Designing a minibinder against a Microbacteriaceae acyl-CoA thioesterase

The target is an acyl-CoA thioesterase from Microbacteriaceae, with the sequence: MYVTQIEPRISETDVVGHINNTVPPVWFEAGRNELFRVFMSDGTLDDWPMIVKAYSVVFERELRYGSVASVECGVERIGTTSVTLDERILQDGEICVTGKTTYVHVGPDGRPAPVPAEIRAELERHLPAEEKR

The starting binder is: HPQYSLVFQFDPDDSDEEVQKFLKEFSKEFEAAEKNGDDDLKEVIEKIWSRFEDLMDKIDERAEEEEEEEEEEN

This is the structural model for those sequences.
């Protein structure tokens, strides 16, 4: 599981001082950075071999300016062609936003292709400890 | 009311019958939840997500079969 600390910016607030609901998806993307380095050979995004196939986001509690947000990115499930992430944003020890994101590995023809064995092995190191029996 | 976002990146004109079946079931289940007054949208989202995972299992099966066929064509 990766954890990223984000200090909210005042430009991200609405008129009542809460973080706009358009912001948490961007914070989730920032939380994925360490995971994405597994898939980038030279640190560029010119030829990304995986696409976002689906995501869900549930806004459980308001995020506030003035407190650090913790963005958690974990691997929930690894399929033959895909990986599903389990993601959360916390403030002051409380879960504020939850989400899931499924990436699909695409082959040269643009169709789903099996996740390469080396990448699968690295993703498996990030599965929750209770699932690592 | 909690707010949510649920997005599936499929072409609505996708010729894959399993994709079309999923999209119809997704619309039907969401409409049914609203009509029946379900208060826990998180549970509805989880149910729809589970059906998406079933679709991905079928996609995975095809990818495995294609890899096996390529090996046999040597």
């Amino acid at each position: 599981m990766y954890v990223t600390q984000i200090e909210p910016r005042i430009s991200e607030t609405d008129v009542v001082g809460h973080i706009n609901n358009t912001v948490p998806p961007v914070w989730f993307e920032a939380g994925r950075n360490e995971l994405f380095r597994v898939f980038m050979s030279d640190g560029t995004l010119d030829d990304w071999p995986m696409i976002v196939k689906a995501y869900s986001v549930v806004f459980e509690r308001e995020l506030r300016y003035g407190s650090v947000a913790s963005v958690e990115c974990g691997v929930e499930r690894i399929g033959t062609t895909s990986v599903t992430l389990d993601e959360r944003i916390l403030q002051d020890g409380e879960i504020c936003v939850t989400g899931k994101t499924t990436y699909v590995h695409v082959g040269p023809d643009g169709r789903p292709a099996p996740v390469p064995a080396e990448i699968r092995a690295e993703l498996e190191r990030h599965l929750p400890a209770e699932e690592k029996r | 009311h909690p707010q949510y976002s649920l997005v599936f990146q499929f072409d609505p004109d996708d010729s894959d019958e399993e994709v079309q079946k999923f999209l119809k079931e997704f619309s039907k289940e969401f409409e049914a939840a609203e009509k029946n007054g379900d208060d826990d949208l998180k549970e509805v989202i989880e149910k729809i997500w589970s059906r998406f995972e079933d679709l991905m299992d079928k996609i995975d099966e095809r990818a495995e079969e294609e890899e096996e066929e390529e090996e046999e064509e040597n």

All structures and binding outcomes here are predictions, computed rather than measured.

1. We begin with Leu6→Ile/Val7→Gly/Asp38→Leu/Asn74→Gln in the binder, and predicted affinity rises. Positions 6 and 7 lie on a binder strand that pairs with a target strand. Ile6 rests against the target's Ser56, as leucine did. Gly7 gives up valine's packing against the target's Tyr55 but keeps the backbone hydrogen bond, which needs no side chain. Positions 38 and 74 make no steady contact, so the contacts leave the gain unexplained. This becomes our working design.

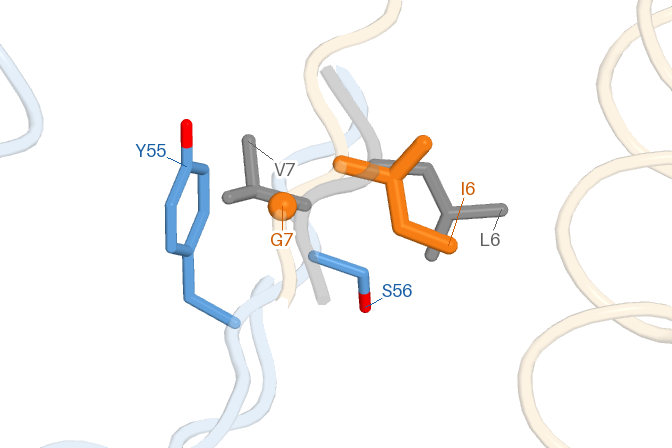
Val7→Gly and Leu6→Ile beside the target's Tyr55 and Ser56, with old side chains gray, new ones orange and target residues blue. Dashes in these pictures mark polar contacts in a single prediction; only those that persist from model to model count as bonds in the text.

2. With Gln9→Leu/Lys42→His/Trp49→Thr/Ile59→Thr, the binder ranks lower. Trp49, on its second helix, covers the target's Ala54, Tyr55, Ser56 and Lys100, whereas threonine reaches only Lys100. Leu9 loses a hydrogen bond to the target's Lys53, His42 trades a salt bridge to its Glu60 for a hydrogen bond, and Thr59 leaves its Pro112. Losing the broad tryptophan ring is a plausible cost among several. We keep the working design.

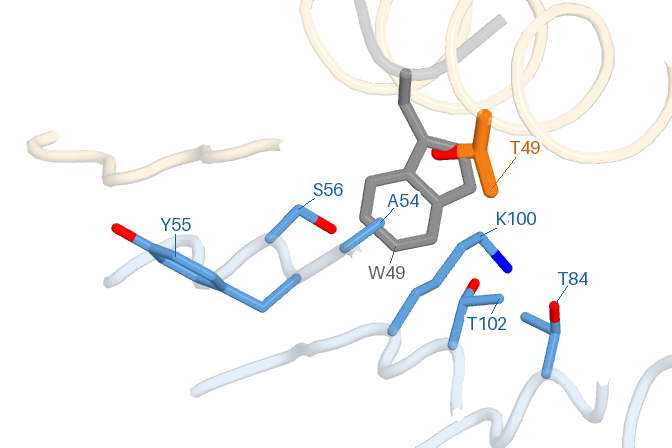
Trp49→Thr with the target's Ala54, Tyr55, Ser56 and Lys100.

3. Next comes Gln3→Pro/Met56→Glu/Glu64→Ala, and the predicted effect is strongly negative. In the working design, Gln3 hydrogen-bonds to the target's Asn21 and Phe59, Met56 touches its Val104, and Glu64 hydrogen-bonds to its Thr80. The variant cannot be placed reliably on the target, so we have no new contacts to explain the drop, and we discard it.

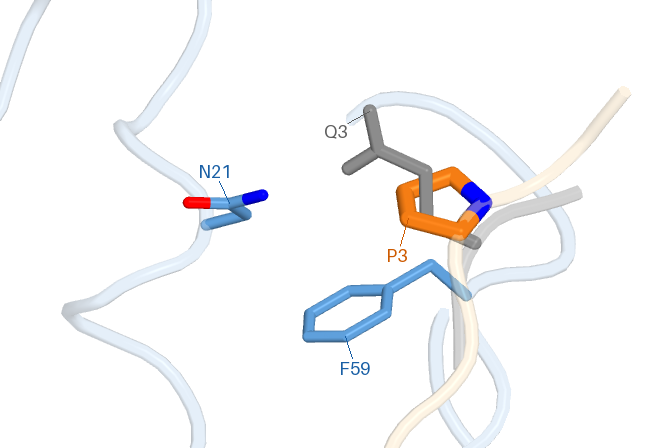
The site of Gln3→Pro, near the target's Asn21 and Phe59.

4. The combination Gln3→Ser/Ser5→Glu/Asp40→Ala/Asp54→Glu is computed to be unfavorable. Ser3, in the loop before the binder's strand, keeps the backbone bond to the target's Phe59 but loses glutamine's packing there and its hydrogen bond to Asn21. Glu5 preserves the backbone bond to the target's Val57, and binder positions 40 and 54 make no steady contact. The shorter side chain at position 3 may be the cost. Nothing is carried forward.

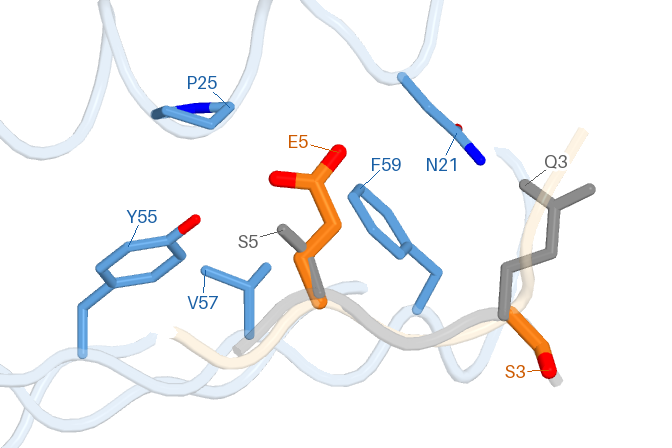
Gln3→Ser and Ser5→Glu with the target's Asn21, Val57 and Phe59.

5. With Ser5→Glu/Asp14→Glu/Glu18→Asp/Glu53→Phe, the binder ranks higher. Glu53, on the second helix, sits close to the target's Glu76, a like charge. Phenylalanine removes that pairing and lies against the target's Arg77 and Thr84, while the binder's Trp49 gains a hydrogen bond to the target's Ser56 and contact with Thr102. Contacts at the other changed positions stay the same, so exchanging repulsion for packing is the likeliest explanation, though it is not tested alone. All four changes enter the working design.

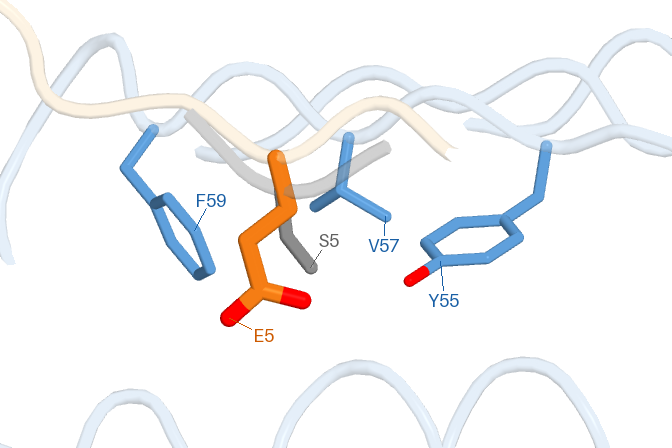
Ser5→Glu beside the target's Tyr55, Val57 and Phe59.

6. For Gly7→Ile/Gln9→Tyr/Phe10→Tyr/Phe52→Ser, predicted affinity falls sharply. The binder's strand slips by two residues: position 7 pairs with the target's Val57 instead of Tyr55, and position 9 with its Tyr55 instead of Lys53. On the helix, Ser52 loses phenylalanine's contacts with the target's Ala54 and Thr102. A bulkier strand and a missing ring may together undermine the original alignment. The working design stands.

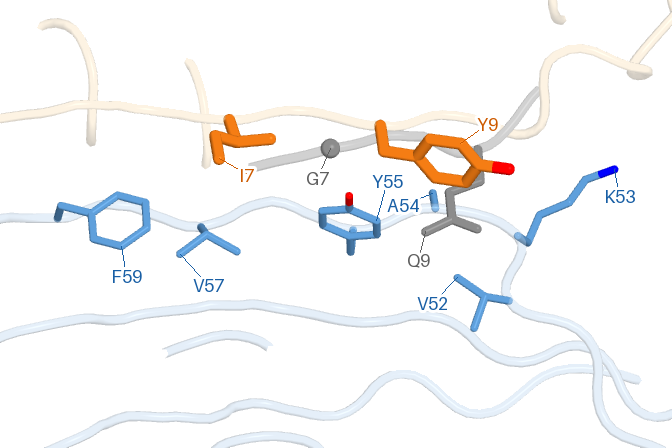
Gln9→Tyr and Gly7→Ile near the target's Lys53, Tyr55 and Val57, with the old binder laid onto the new pose.

7. This round tries Trp49→Tyr/Phe52→Gln/Ile59→Trp/Glu64→Pro, which ranks far lower. The binder shifts, Tyr49 loses tryptophan's contacts with the target's Ser56 and Thr102, and Gln52 makes no steady contact. Trp59 and Pro64 touch the target's loops, though proline generally suits a helix poorly. New salt bridges to the target's Lys53 and Arg111 apparently cannot make up for the disturbed aromatic packing, and we set the variant aside.

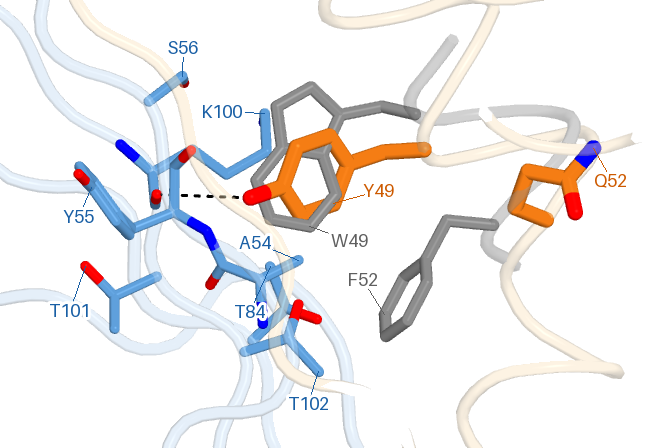
Trp49→Tyr and Phe52→Gln with the target's Ala54, Ser56, Lys100 and Thr102.

8. The predicted effect of Pro2→Arg/Phe8→Trp/Phe53→Ile/Asp60→Tyr is negative. The binder's Asp60 hydrogen-bonds to the target's loop at Thr80 and Thr81, where a small carboxylate suits the backbone amides. Tyr60 leans on that loop without those bonds, and the salt bridge from the binder's Asp57 to the target's Arg77 also goes. Ile53 exchanges the target's Thr84 for Thr102, while Arg2 and Trp8 alter little. The lost polar contacts are a reasonable suspect, and we keep none of this.

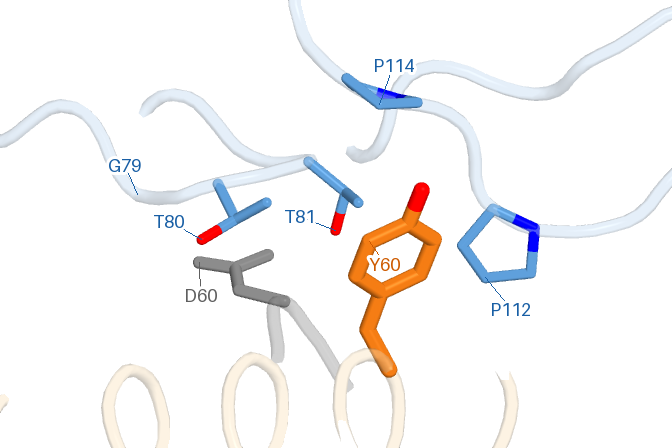
Asp60→Tyr with the target's Thr80, Thr81 and Pro114.

9. The set Leu41→Ile/Ala63→Leu/Glu64→Met is computed to be favorable. Toward the end of the second helix, Leu63 meets the target's Pro112, where alanine met Pro114. Met64 gives up a hydrogen bond to the target's Thr80 but lies against both Thr80 and Pro114. Ile41 makes no steady contact. Larger nonpolar side chains plausibly suit these proline rings, even though the binder's Met56 and Ile59 lose their contacts with the target's Val104 and Pro112. This is the new working design.

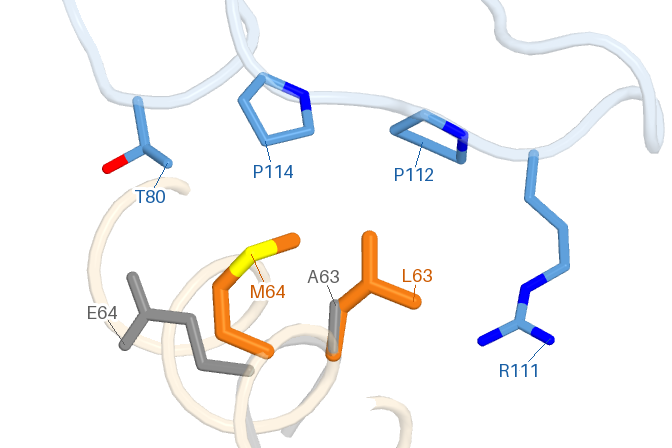
Ala63→Leu and Glu64→Met near the target's Thr80, Pro112 and Pro114, with the old binder overlaid on the new pose.

10. After Tyr4→Arg/Gln9→Asp/Met56→Asn/Leu63→Ile, predicted affinity falls. Arg4, Asp9 and Ile63 keep their predecessors' contacts with the target's Val58, Lys53 and Pro112, respectively. Met56, which now lies along the target's Lys53, becomes a shorter, polar residue that only grazes its Thr81 and Ser82. That lost packing may matter, but the contacts offer little else. The working design is unchanged.

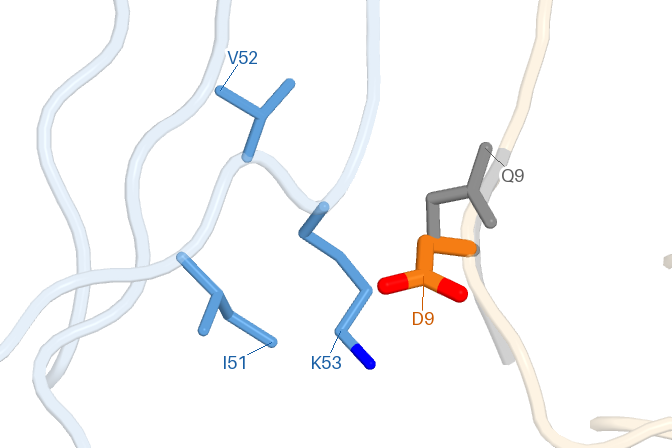
Gln9→Asp beside the target's Ile51, Val52 and Lys53.

11. We turn to His1→Gln/Lys42→Arg/Ile45→Met/Asp60→His, computed to be strongly unfavorable. His60 still touches the target's Thr80 but loses aspartate's packing and hydrogen bond with Thr81. Arg42 keeps the salt bridge to the target's Glu60 while leaving Val58, which Met45 now contacts, and position 1 has little contact to lose. As in round 8, replacing Asp60 may be costly, although these modest differences hardly explain so large a drop. We drop these changes.

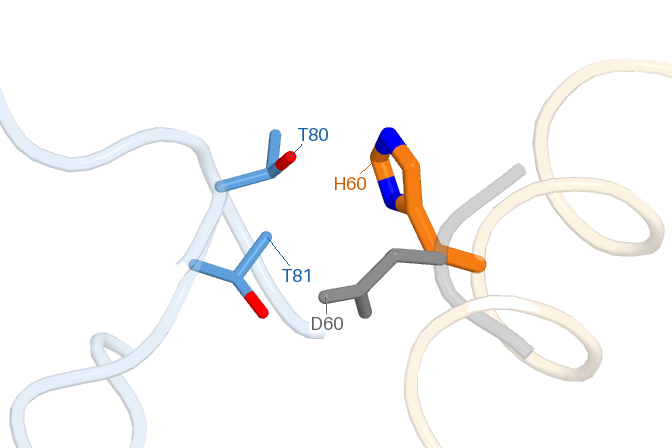
Asp60→His with the target's Thr80 and Thr81.

12. The variant Gln3→Pro/Asp13→Ser/Met56→Glu ranks lower. It shares two changes with round 3, but here we can see their contacts. Pro3 keeps the backbone bond to the target's Phe59, Ser13 stays clear, and Glu56 gains a salt bridge to the target's Lys53 and a hydrogen bond to Ser82. Meanwhile the binder's Glu5, Gln9 and Leu63 each lose an interaction, which may outweigh the attractive new charge pair. We stay with the working design.

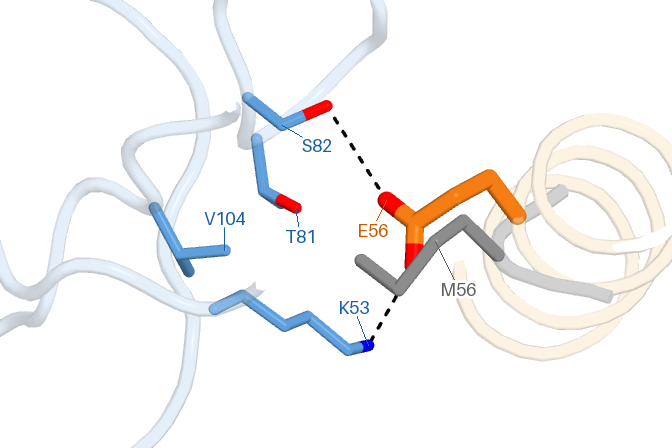
Met56→Glu among the target's Lys53, Thr81, Ser82 and Val104.

13. With Glu5→Val/Gly7→Ala/Glu70→Asn, predicted affinity is essentially unchanged. Val5 and Ala7 keep their backbone bonds and both touch the target's Tyr55, while position 5 lets go of its Phe59. Asn70 loses only a marginal contact with the target's Arg111. These strand positions seem to tolerate some variety provided the backbone pairing holds. The working design remains as it is.

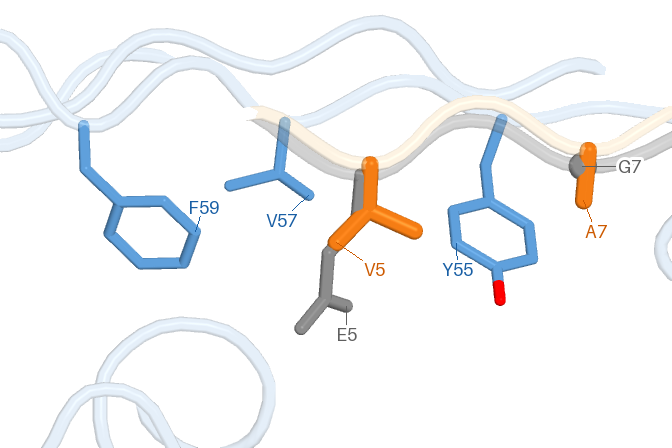
Glu5→Val and Gly7→Ala with the target's Tyr55, Val57 and Phe59.

14. For Glu5→Tyr/Leu38→Met/Phe52→Met/Asp57→Asn, the predicted effect is negative. Tyr5 adds contacts with the target's Asn21 and Pro25, but the binder's helix loses ground. Met38 leaves the target's Val58 and Glu60, which Leu38 reaches in the working design. Met52 only brushes the target's Lys53 and Ala54, and neutral Asn57 cannot keep the salt bridge to its Arg77. The helix losses probably outweigh the strand gains, and nothing is kept.

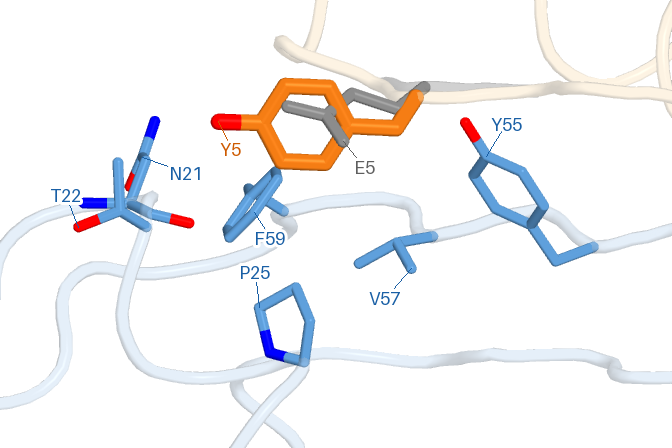
Glu5→Tyr among the target's Asn21, Pro25, Val57 and Phe59.

15. A binder carrying Ile6→Gln/Gln9→Glu/Leu38→Val/Lys42→Ser ranks far lower. The strand slips as in round 6, with Glu9 pairing to the target's Tyr55 and Gln6 moving from its Ser56 to Val58 and Phe59. The shorter Val38 and Ser42 largely release the target's Val58 and Glu60, salt bridge included. The original side chains may help hold the strand in register, and we retain them.

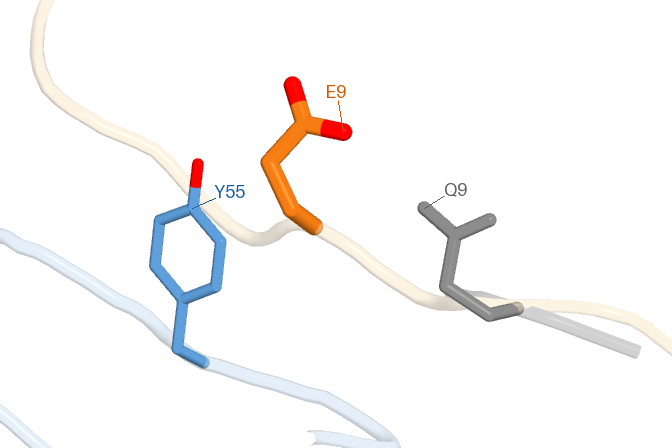
Gln9→Glu beside the target's Tyr55, with the old binder laid onto the new pose.

16. With Phe8→Ala/Phe10→Trp/Met56→Phe/Leu63→Tyr, predicted affinity falls steeply. Ala8 still touches the target's Ala54, but Trp10 leaves its Lys53, and Tyr63 moves from its Pro112 to Pro114. Phe56 lies against the target's Lys53 and Thr102, exactly the contacts that the binder's Phe52 loses. The new ring may therefore compete with its neighbor one helical turn away. We pass over this variant.

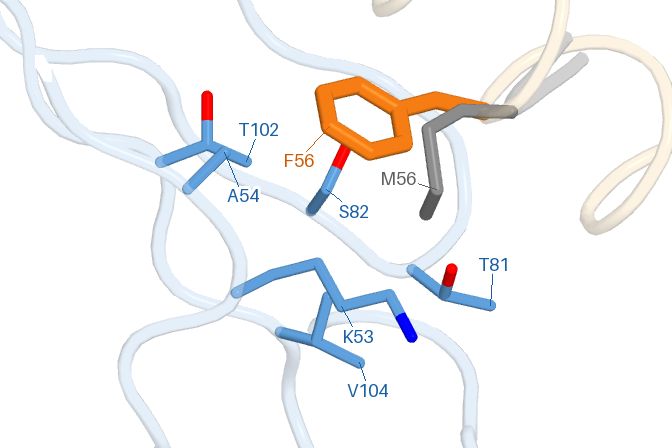
Met56→Phe with the target's Lys53, Ala54 and Thr102.

17. The changes Phe10→Tyr/Trp49→Thr/Phe53→Val/Glu67→Trp are computed to be unfavorable. Thr49 again reaches only the target's Lys100, Val53 keeps its Arg77 but loses Thr84, and Tyr10 scarcely meets its Lys53. Trp67 gains contact with the target's Arg111, but a ring at the periphery apparently does not replace those removed from the center. The working design holds.

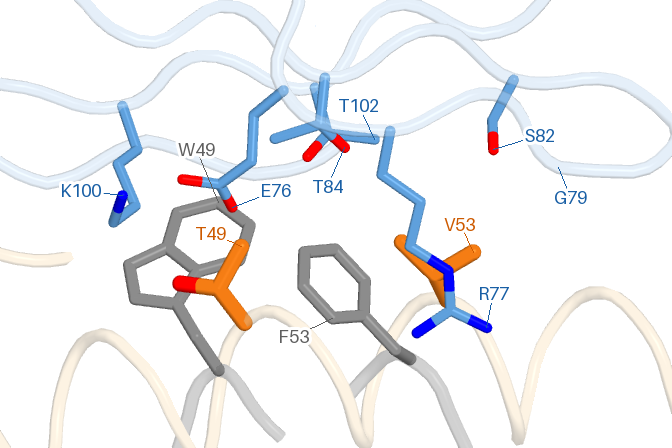
Trp49→Thr and Phe53→Val with the target's Arg77, Thr84, Lys100 and Thr102.

18. Here we have Ile6→Thr/Phe8→Trp/Phe10→Tyr/Phe52→Trp, with a strongly negative predicted effect. The original residues lie against the target's Lys53, Ala54, Ser56 and Thr102. Enlarging three rings around this patch could crowd it, but no dependable bound structure emerges, so that remains a guess. None of the changes is adopted.

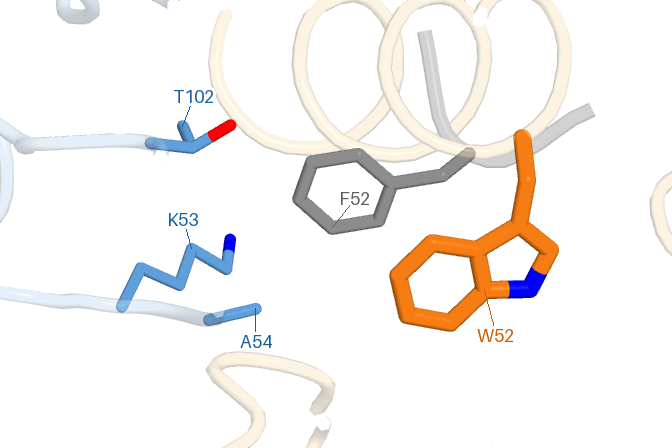
The site of Phe52→Trp, near the target's Lys53, Ala54 and Thr102.

19. The combination Ile6→Phe/Trp49→Met/Phe52→Met/Asp57→Glu ranks far lower. Phe6 stays on the target's Ser56. Met49 covers much of tryptophan's patch but loses the target's Thr102 and the hydrogen bond to Ser56, and Met52 retains only its Ala54. Glu57 exchanges the salt bridge to the target's Arg77 for hydrogen bonds along Thr80 to Ser82. Flexible methionines seem to be poor substitutes for flat rings here, and we keep the working design.

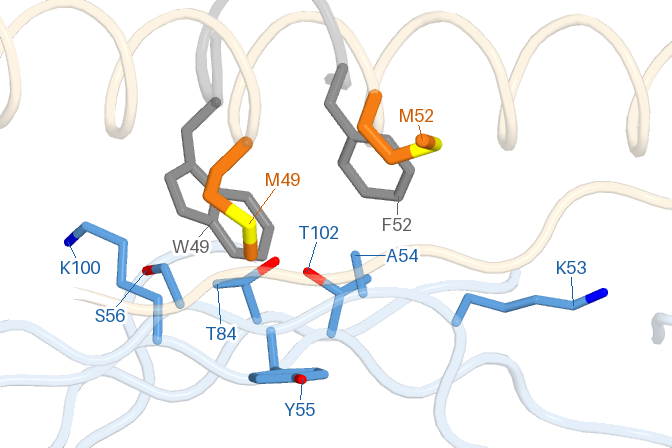
Trp49→Met and Phe52→Met with the target's Lys53, Ala54, Ser56 and Thr102.

The best design overall is the one from round 9, which also carries the changes from rounds 1 and 5. It ranks far higher than the starting binder, and its interface is predicted with confidence.

Its sequence is: HPQYEIGFQFDPDESDEDVQKFLKEFSKEFEAAEKNGLDDIKEVIEKIWSRFFDLMDKIDERLMEEEEEEEEEQ

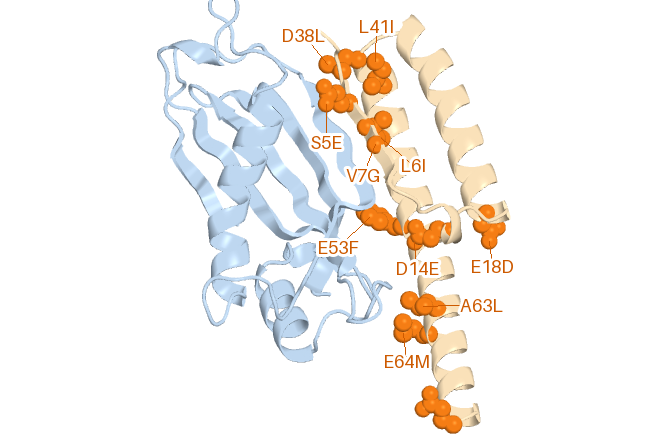
The final complex, with the target pale blue, the binder pale orange and side chains that differ from the start as orange spheres.

So what does this target want? Every round combines several changes, so the preferences at single positions are inferences. The predictions favor a binder whose positions 3, 5, 7 and 9 pair through the backbone with the target's Phe59, Val57, Tyr55 and Lys53. Position 5 accepts glutamate or valine, and position 7 glycine or alanine. The favored design keeps glutamine at 3 and 9, isoleucine at 6, and phenylalanine at 8 and 10.

On the binder's second helix, the predictions favor an aromatic center: Trp49 across the target's sheet, Phe52 against its Ala54 and Thr102, and Phe53 against its Arg77 and Thr84. Around that center they favor Leu38 and Lys42 by the target's Val58 and Glu60, Met56 along its Lys53, Asp57 opposite its Arg77, and Asp60 at its Thr80–Thr81 loop. Nonpolar side chains at binder positions 63 and 64 suit the target's Pro112 and Pro114.

The predictions argue against replacing the binder's Trp49, Phe52 or Asp60, placing an acid near the target's Glu76, adding bulk around the aromatic center, and making combinations that shift the strand's register. They favor preserving this core over gaining a salt bridge or an outlying contact at its expense.